User: What is the target, and where does the binder sit on it?

Advisor: The target is a DUF6884 domain-containing protein, possibly just one domain of it. The site is mostly helical, with hydrophobic side chains flanked by lysines and an arginine.

User: These are the starting sequences.

Target: MAKIVLLSCTKAKLDKPAPAQDLYSPSPMFQKTKAYGESLKPDKMYILSAKHHLVPLDKELEPYDMTLKDFNKPQKEQWAETVVSQMNDRGVKPESDTFVLLAGSEYIKPLRDHIPEENIINPMNGKRMGERLSWLNSQIKQLKEAFIKLKKRIYEILK

Minibinder, 63 residues: QDEEEAIEIIKEMKKYLKVFGGDKELVKELEEVIEIIEEKTDDEKMLKKLKSLKKKLKKIMKQ

Structure prediction before any mutation:
Amino acid sequence: MAKIVLLSCTKAKLDKPAPAQDLYSPSPMFQKTKAYGESLKPDKMYILSAKHHLVPLDKELEPYDMTLKDFNKPQKEQWAETVVSQMNDRGVKPESDTFVLLAGSEYIKPLRDHIPEENIINPMNGKRMGERLSWLNSQIKQLKEAFIKLKKRIYEILK
Amino acid sequence: QDEEEAIEIIKEMKKYLKVFGGDKELVKELEEVIEIIEEKTDDEKMLKKLKSLKKKLKKIMKQ
Repeated sequence: MAKIVLLSCTKAKLDKPAPAQDLYSPSPMFQKTKAYGESLKPDKMYILSAKHHLVPLDKELEPYDMTLKDFNKPQKEQWAETVVSQMNDRGVKPESDTFVLLAGSEYIKPLRDHIPEENIINPMNGKRMGERLSWLNSQIKQLKEAFIKLKKRIYEILK
Repeated sequence: QDEEEAIEIIKEMKKYLKVFGGDKELVKELEEVIEIIEEKTDDEKMLKKLKSLKKKLKKIMKQ
């Protein structure tokens, strides 16, 4: 029913409190993933945080040093259950909404048991970090080219 | 008619600003197009829409 985009937090963070979208801005991967995610025109967009779970982009957060990579299996499952609880609190529905997962595999894996496969879109599935950056750059380049083509079309209309 | 089509294209381009709000080159290109349309139309409703769009773009440029 709704289109939901999920970004992941990154290890690189600002060293001061900031809205979540700015806290992770030192990461080029985060910036490019966010730009691509916004291009999909989702109904809702969130950041998956190891510490704070399901985070709105404008939520003020303090920097933290925590990664899901260091969690054991029970901790990852508890993390996922908390994310789903927060989804429910916000009217996000795993059984009916479409999820575009732009997060790293460590964040996606614990969530897969909670979201039907038919509701998941993972466009970078199986790509390594360098391949993810290259793919994102290509998507962003295509968006910029589309923008320039629209400008040229206006110019021709008004000529 | 042609100006109306151009306004719809500008609205589509505005959606990209959410993605590219930090790219001042693209914002300047959109401002340039709006000014061209302003020169070609006498329609007061259209000029009012264009003026509102320019204000929004100038706010983006300040960031």

How should I read the results?

Advisor: All structures and binding outcomes here are computational estimates, and none has been measured. Each trial mutates the running best and is compared with it. Residues numbered above 100 belong to the target, and the rest are the binder's unless I say otherwise.

User: Trial 1 makes Glu5Arg and Met13Leu. What happens?

Advisor: Both are in helix 1. Glu5 forms a salt bridge with Arg153 and touches Ile157, while Met13 lies against Phe147, Leu150 and Lys151. The pair is predicted to destabilize the complex, and no reliable placement emerges. Arg5 may repel Arg153, though neither mutation is isolated.

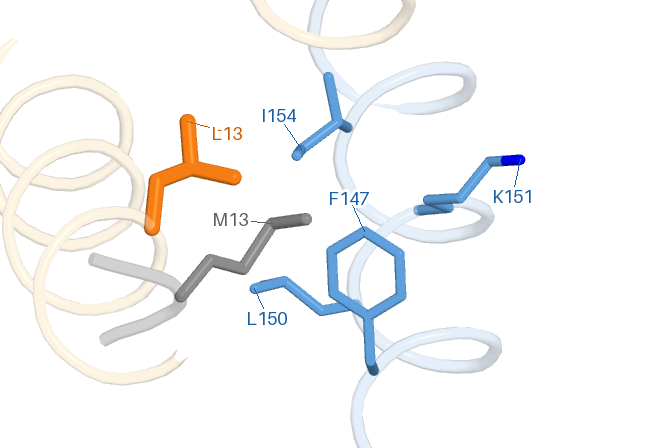
Met13Leu beside Phe147, Leu150, Lys151 and Ile154, with the old side chain gray, the new one orange and target residues blue. These views use one predicted model apiece and draw its polar contacts as dashes; only those that persist from model to model count as bonds in the text.

User: And trial 2, with Glu29Asp, Glu32Gln and Val33Thr?

Advisor: In helix 2, Glu29 touches Lys151, Glu32 has no lasting target contact, and Val33 meets Lys151 and Ile154. Predicted stability is essentially unchanged, so the start remains the running best. Asp29 forms a salt bridge with Lys151, Gln32 stays uninvolved, and Thr33 keeps only Ile154. Threonine's valine-like shape may make it tolerable.

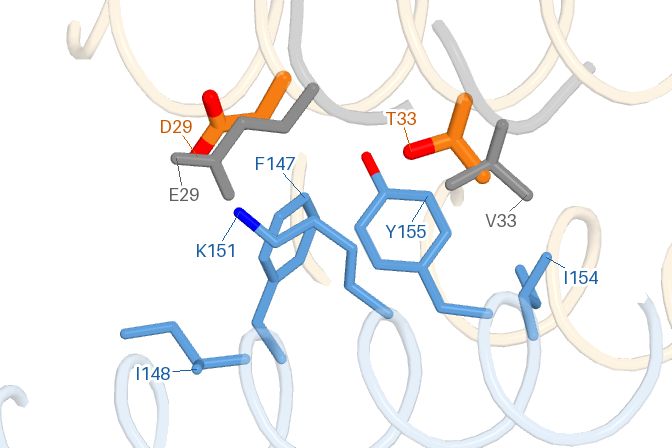
Val33Thr and Glu29Asp near Phe147, Lys151, Ile154 and Tyr155.

User: Trial 3 combines Glu12Asn and Met13Asp.

Advisor: Glu12 rests on Leu150, next to Met13's contacts with Phe147, Leu150 and Lys151. This variant is predicted to destabilize the complex, and its position is uncertain. Burying aspartate's charge against hydrophobic residues is a plausible cost.

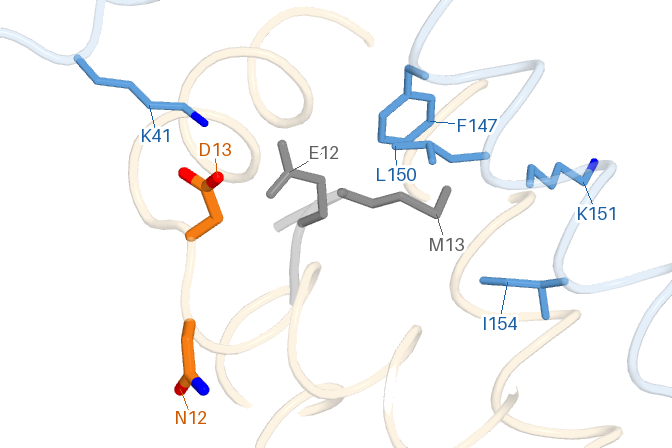
Met13Asp and Glu12Asn, overlaid on the earlier pose, near Phe147, Leu150 and target Lys41.

User: What about Met13Lys with Phe20Ala in trial 4?

Advisor: Met13 covers Phe147, Leu150 and Lys151, and Phe20, further along helix 1, contacts Leu143 and Lys144. Together the mutations are predicted to destabilize the complex, leaving no dependable model. A positive charge near Lys151 or the missing aromatic ring could be responsible.

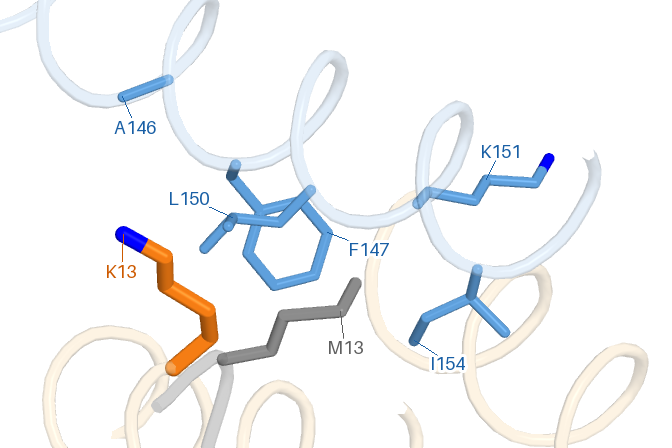
Met13Lys, overlaid on the earlier pose, near Phe147, Leu150 and Lys151.

User: Trial 5 pairs Met13Leu with Lys40Gly.

Advisor: Met13 has those same partners, while Lys40 in helix 2 leans on Leu158 and hydrogen-bonds to its backbone. The prediction is a destabilized complex with no clear binding geometry. Glycine cannot supply those side-chain contacts and tends to loosen helices, which may explain it.

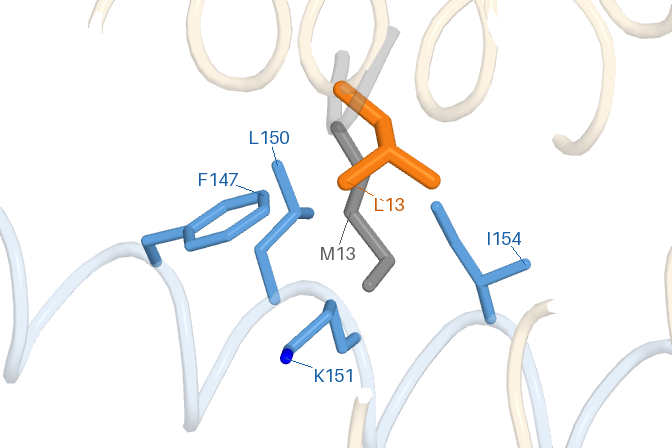
Met13Leu with Phe147, Leu150, Lys151 and Ile154.

User: How do Ile9Gly and Leu26Ile fare in trial 6?

Advisor: Ile9 in helix 1 touches Leu150, Arg153 and Ile154, and Leu26 in helix 2 touches Phe147. They are predicted to destabilize the complex, and the binder finds no convincing position. Both replacements favor helices less, so a weakened scaffold is one possibility.

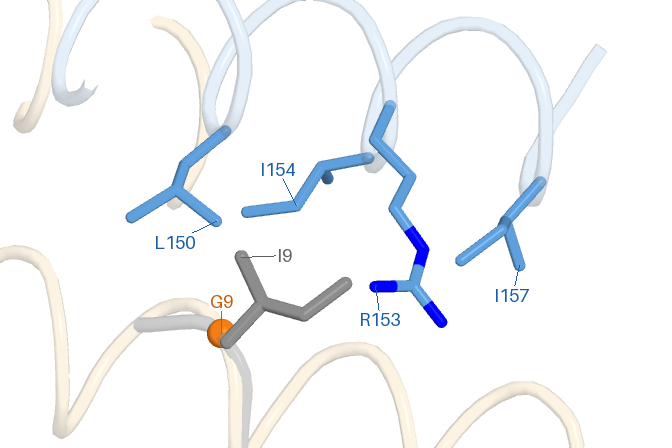
Ile9Gly, overlaid on the earlier pose, near Leu150, Arg153 and Ile154.

User: Trial 7 brings Tyr16Leu and Glu29Lys.

Advisor: Tyr16 in helix 1 spans Leu143, Phe147 and Leu150, and Glu29 sits against Lys151. Destabilization is predicted, with the interface unresolved, so the start is still the running best. Leucine offers less surface than tyrosine, and Lys29 may repel Lys151.

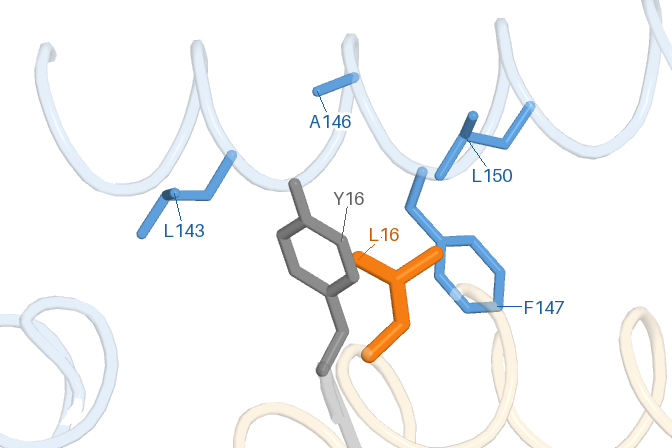
Tyr16Leu, overlaid on the earlier pose, near Leu143, Phe147 and Leu150.

User: What do Ala6Met and Gly22Tyr do in trial 8?

Advisor: Ala6 in helix 1 only grazes Ile154, and Gly22, in the loop after that helix, has no persistent target contact. The pair is predicted to stabilize the complex greatly and becomes the running best. Met6 reaches Ile154, Ile157 and Leu158, Tyr22 has no consistent partner, and Glu29 shifts its packing from Lys151 to Phe147. Covering that hydrophobic patch is the likely benefit, although Tyr22 could contribute by shaping the loop.

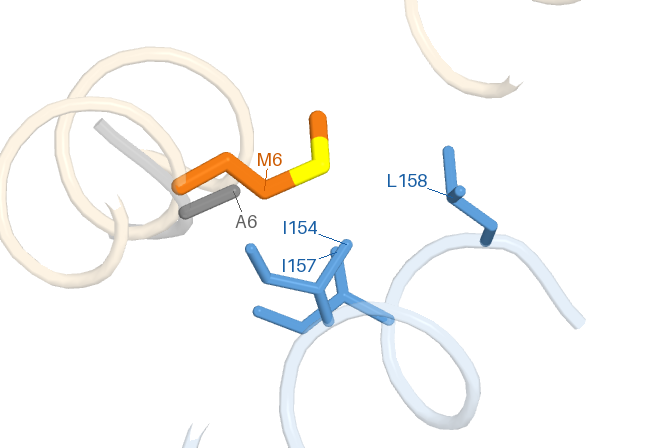
Ala6Met beside Ile154, Ile157 and Leu158.

User: Trial 9 makes Ile9Ala and Val33Lys.

Advisor: Ile9 contacts Leu150, Arg153 and Ile154, while Val33 now meets Lys151, Ile154 and Tyr155. These mutations are predicted to destabilize the complex severely and yield no trustworthy arrangement. Lysine may be a poor fit between hydrophobic Ile154 and positive Lys151, but this trial cannot separate the two changes.

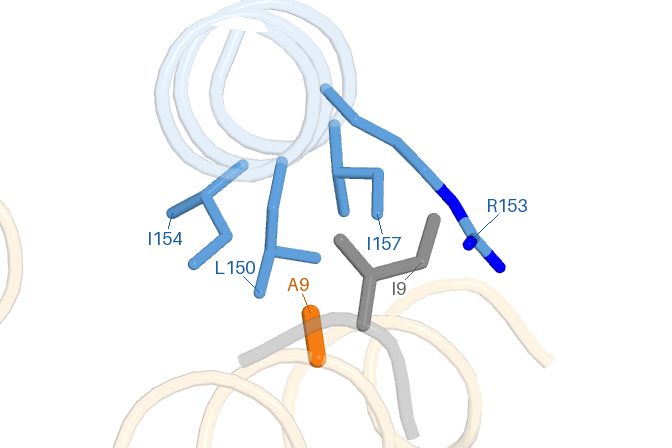
Ile9Ala near Leu150, Arg153, Ile154 and Ile157.

User: And Ile9Ala with Glu29Gln, in trial 10?

Advisor: Ile9 has the same partners, and Glu29 touches Phe147 and forms a salt bridge with Lys151. This combination is predicted to stabilize the complex, so both mutations carry forward. Ala9 retains only Ile154, while Gln29 keeps Phe147 and hydrogen-bonds to Lys151. Phe20 gains Phe147, Lys15 gains target Lys41, Ile10 loses Ile154, and Met13 moves from Phe147 and Leu150 to Ile154. The smaller alanine may let helix 1 settle differently, and its tolerance here points to Lys33 as trial 9's problem.

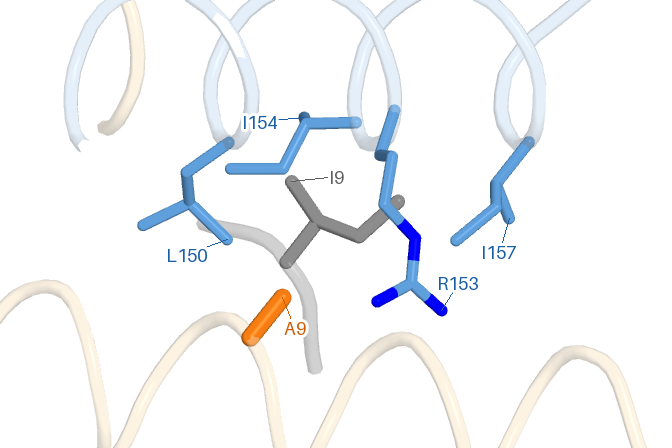
Ile9Ala with Leu150, Arg153, Ile154 and Ile157.

User: Trial 11 is Met13Leu alone.

Advisor: Met13 now touches just Ile154. Leucine is predicted to stabilize the complex and joins the running best. It holds Ile154 and adds Leu150, so its branched side chain probably fits this space better. The losses in trials 1 and 5 may therefore reflect the accompanying mutations or the different surroundings.

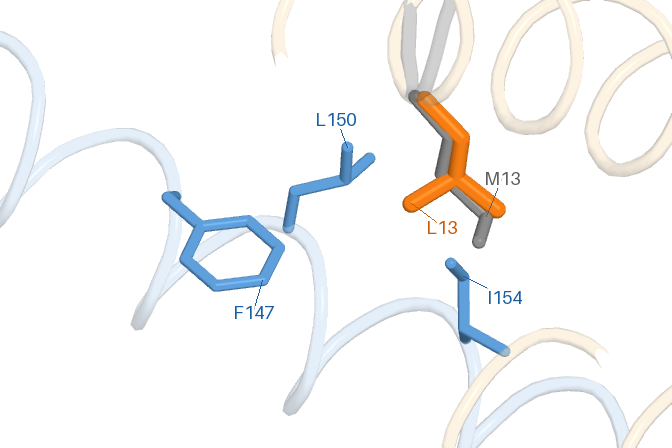
Met13Leu beside Phe147, Leu150 and Ile154.

User: What follows from Asp2Arg and Val33Lys in trial 12?

Advisor: Asp2, at the start of helix 1, contacts Ile157, and Val33 contacts Lys151 and Ile154. A large destabilization is predicted, with no credible docking. Lys33 is again the suspect, though Arg2 also adds positive charge toward a lysine-rich helix.

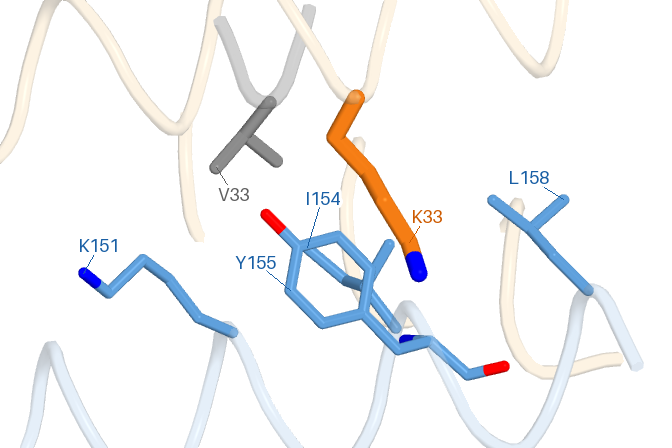
Val33Lys, overlaid on the earlier pose, near Lys151, Ile154 and Tyr155.

User: Trial 13 makes Phe20Leu and Val33Met.

Advisor: Phe20 lies against Leu143, Lys144 and Phe147, and Val33 against Lys151 and Ile154. The two are predicted to destabilize the complex sharply. Yet Leu20 keeps the same partners, and Met33 adds Tyr155. Elsewhere, Leu13 and Leu26 gain Phe147 and Asp23 pairs with Lys144, while Gln29 loses Phe147 and both Glu12 and Lys15 lose target Lys41. These contacts do not explain so large a drop, though side-chain shape may matter.

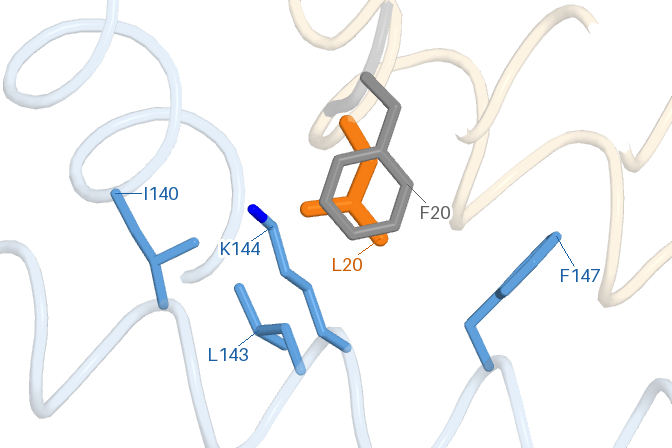
Phe20Leu near Ile140, Leu143, Lys144 and Phe147.

User: How about Lys15Leu, Gly21Ser and Ile37Met in trial 14?

Advisor: Lys15 in helix 1 touches target Ser39 and Lys41, Gly21 in the loop has no regular partner, and Ile37 in helix 2 touches Ile154. The trio is predicted to stabilize the complex and becomes the running best. Leu15 stays on target Lys41, Ser21 brushes target Lys34, and Met37 keeps Ile154. Glu12 switches its salt bridge from target Lys41 to Arg153, Glu5 gains Ile157, and Met6 loses Ile154. Removing a positive charge beside a target lysine may help, but no mutation can take sole credit.

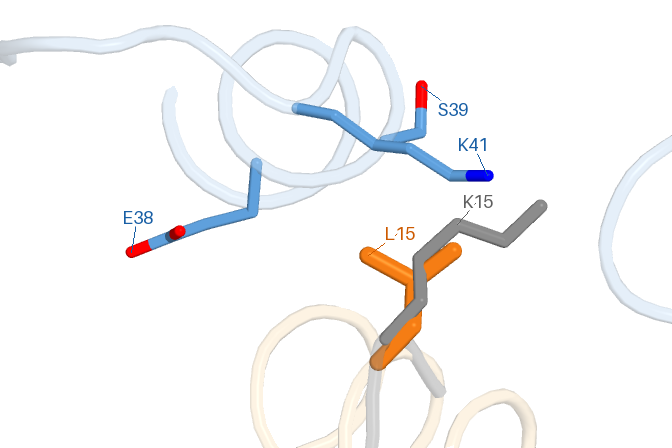
Lys15Leu beside target Glu38, Ser39 and Lys41.

User: Trial 15 combines Asp2Gln, Met6Phe and Leu15Phe.

Advisor: Asp2 skims Ile157, Met6 rests on Leu158, and Leu15 on target Lys41. Stability is predicted to stay about level, and the running best stands. Gln2 and Phe6 keep those contacts, while Phe15 adds target Ser39 and Leu143. Positions 6 and 15 seem to accept larger hydrophobic groups without clear benefit.

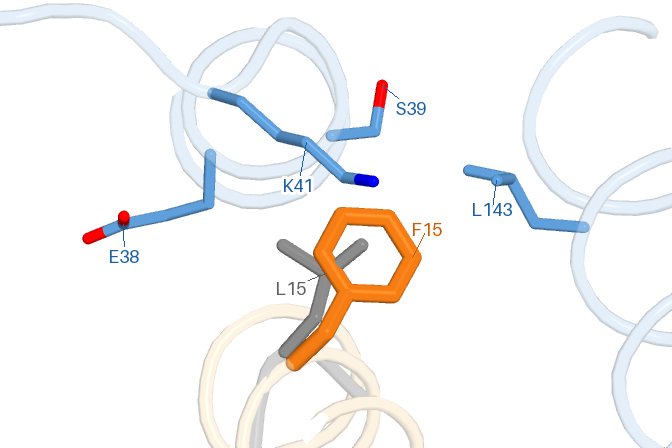
Leu15Phe near target Glu38, Ser39, Lys41 and Leu143.

User: What happens with Glu12Ile and Gln29Tyr in trial 16?

Advisor: Glu12 touches Leu150 and pairs with Arg153, while Gln29 touches Phe147 and hydrogen-bonds to Lys151. Replacing both is predicted to destabilize the complex greatly. Ile12 and Tyr29 keep the hydrophobic contacts but lose the polar ones. Glu5 takes over Arg153, but Leu13 loses Leu150 and Ile154, and Phe20 loses Phe147. The lost polar links and disturbed packing probably both contribute.

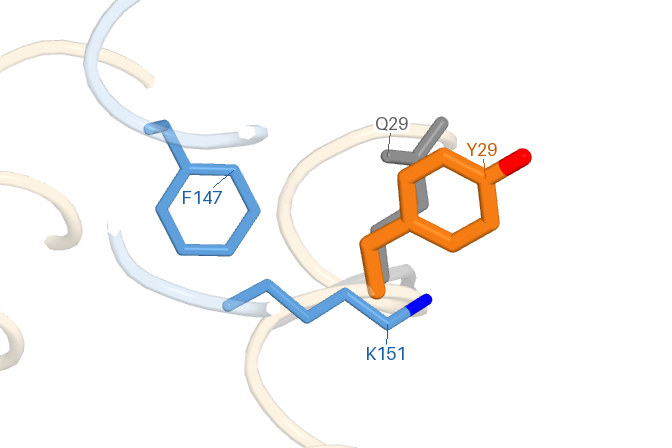
Gln29Tyr beside Phe147 and Lys151.

User: Trial 17 makes Phe20Trp, Val33Ala and Gln63Leu.

Advisor: Phe20 meets Leu143, Lys144 and Phe147, Val33 meets Lys151 and Ile154, and terminal Gln63 grazes target Asp22. The complex is predicted to be strongly destabilized. Trp20 trades Phe147 for Ile140, Ala33 scarcely reaches Ile154, and Leu63 remains marginal. Leu26 gains Phe147 and Met37 gains Leu158, apparently without compensating. Tryptophan may be too bulky, or alanine too small.

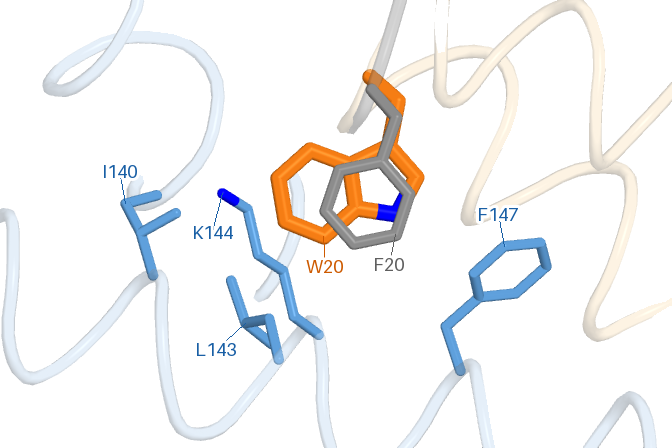
Phe20Trp near Ile140, Leu143, Lys144 and Phe147.

User: And trial 18, with Glu3Phe and Val19Ile?

Advisor: In helix 1, Glu3 has no sustained target contact, and Val19 nestles against target Ala35, Glu38 and Ser39. The predicted stability hardly changes, so neither is kept. Phe3 remains unengaged, and Ile19 adds Leu143, suggesting room for an extra carbon but little reward.

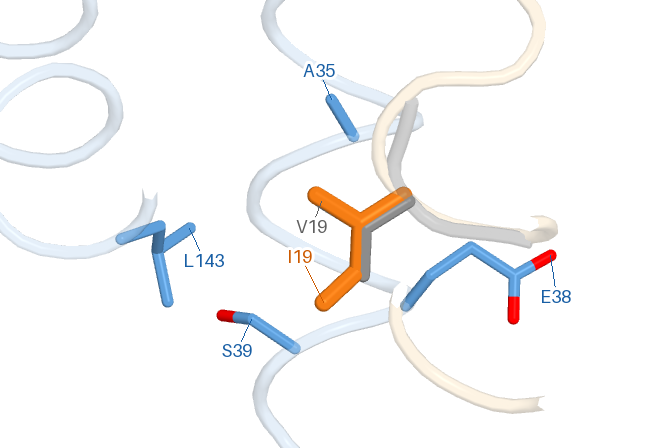
Val19Ile beside target Ala35, Glu38, Ser39 and Leu143.

User: Which design is best overall?

Advisor: The design from trial 14, carrying Ala6Met, Ile9Ala, Met13Leu, Lys15Leu, Gly21Ser, Gly22Tyr, Glu29Gln and Ile37Met. Its complex is predicted to be far more stable than the starting one, with a confidently modelled interface.

Its sequence is: QDEEEMIEAIKELKLYLKVFSYDKELVKQLEEVIEIMEEKTDDEKMLKKLKSLKKKLKKIMKQ

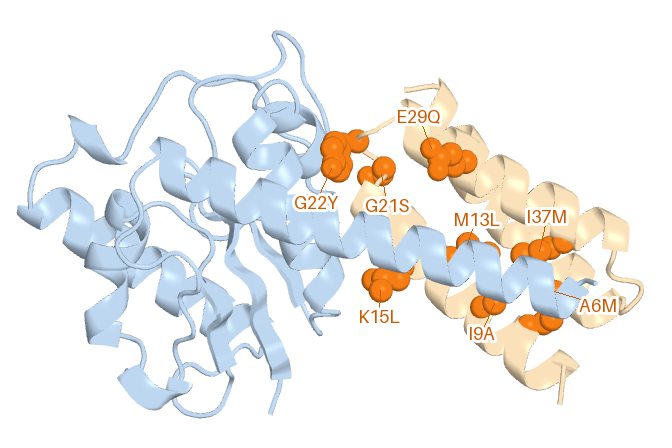
The whole final complex, with the target pale blue, the binder pale orange and side chains that differ from the start as orange spheres.

User: So what does this target want from a binder?

Advisor: The predictions favor hydrophobic coverage of the target helix from Leu143 to Leu158. That means a large nonpolar residue at binder position 6 for Leu158, and small Ala9 with Leu13 around Leu150 and Ile154. Aromatic Tyr16 and Phe20 flank Phe147, helped by Leu30. A valine-sized residue suits position 33, with Ile36, Met37 and Lys40 covering Tyr155, Ile154 and Leu158.

At the edges, they favor polar partners for positive residues: Glu12 for Arg153 and Gln29 for Lys151. On the neighboring target surface, uncharged Leu15 meets target Lys41, valine or isoleucine at 19 fits against target Ala35, and Tyr22 ends up on target Gln31 and Ala35.

They disfavor charges at 13, positive residues facing Lys151 or Arg153, glycine in the contacting helices, replacing Phe20, and resizing position 33. Most of these lessons rest on combined mutations, and only Met13Leu is tested alone.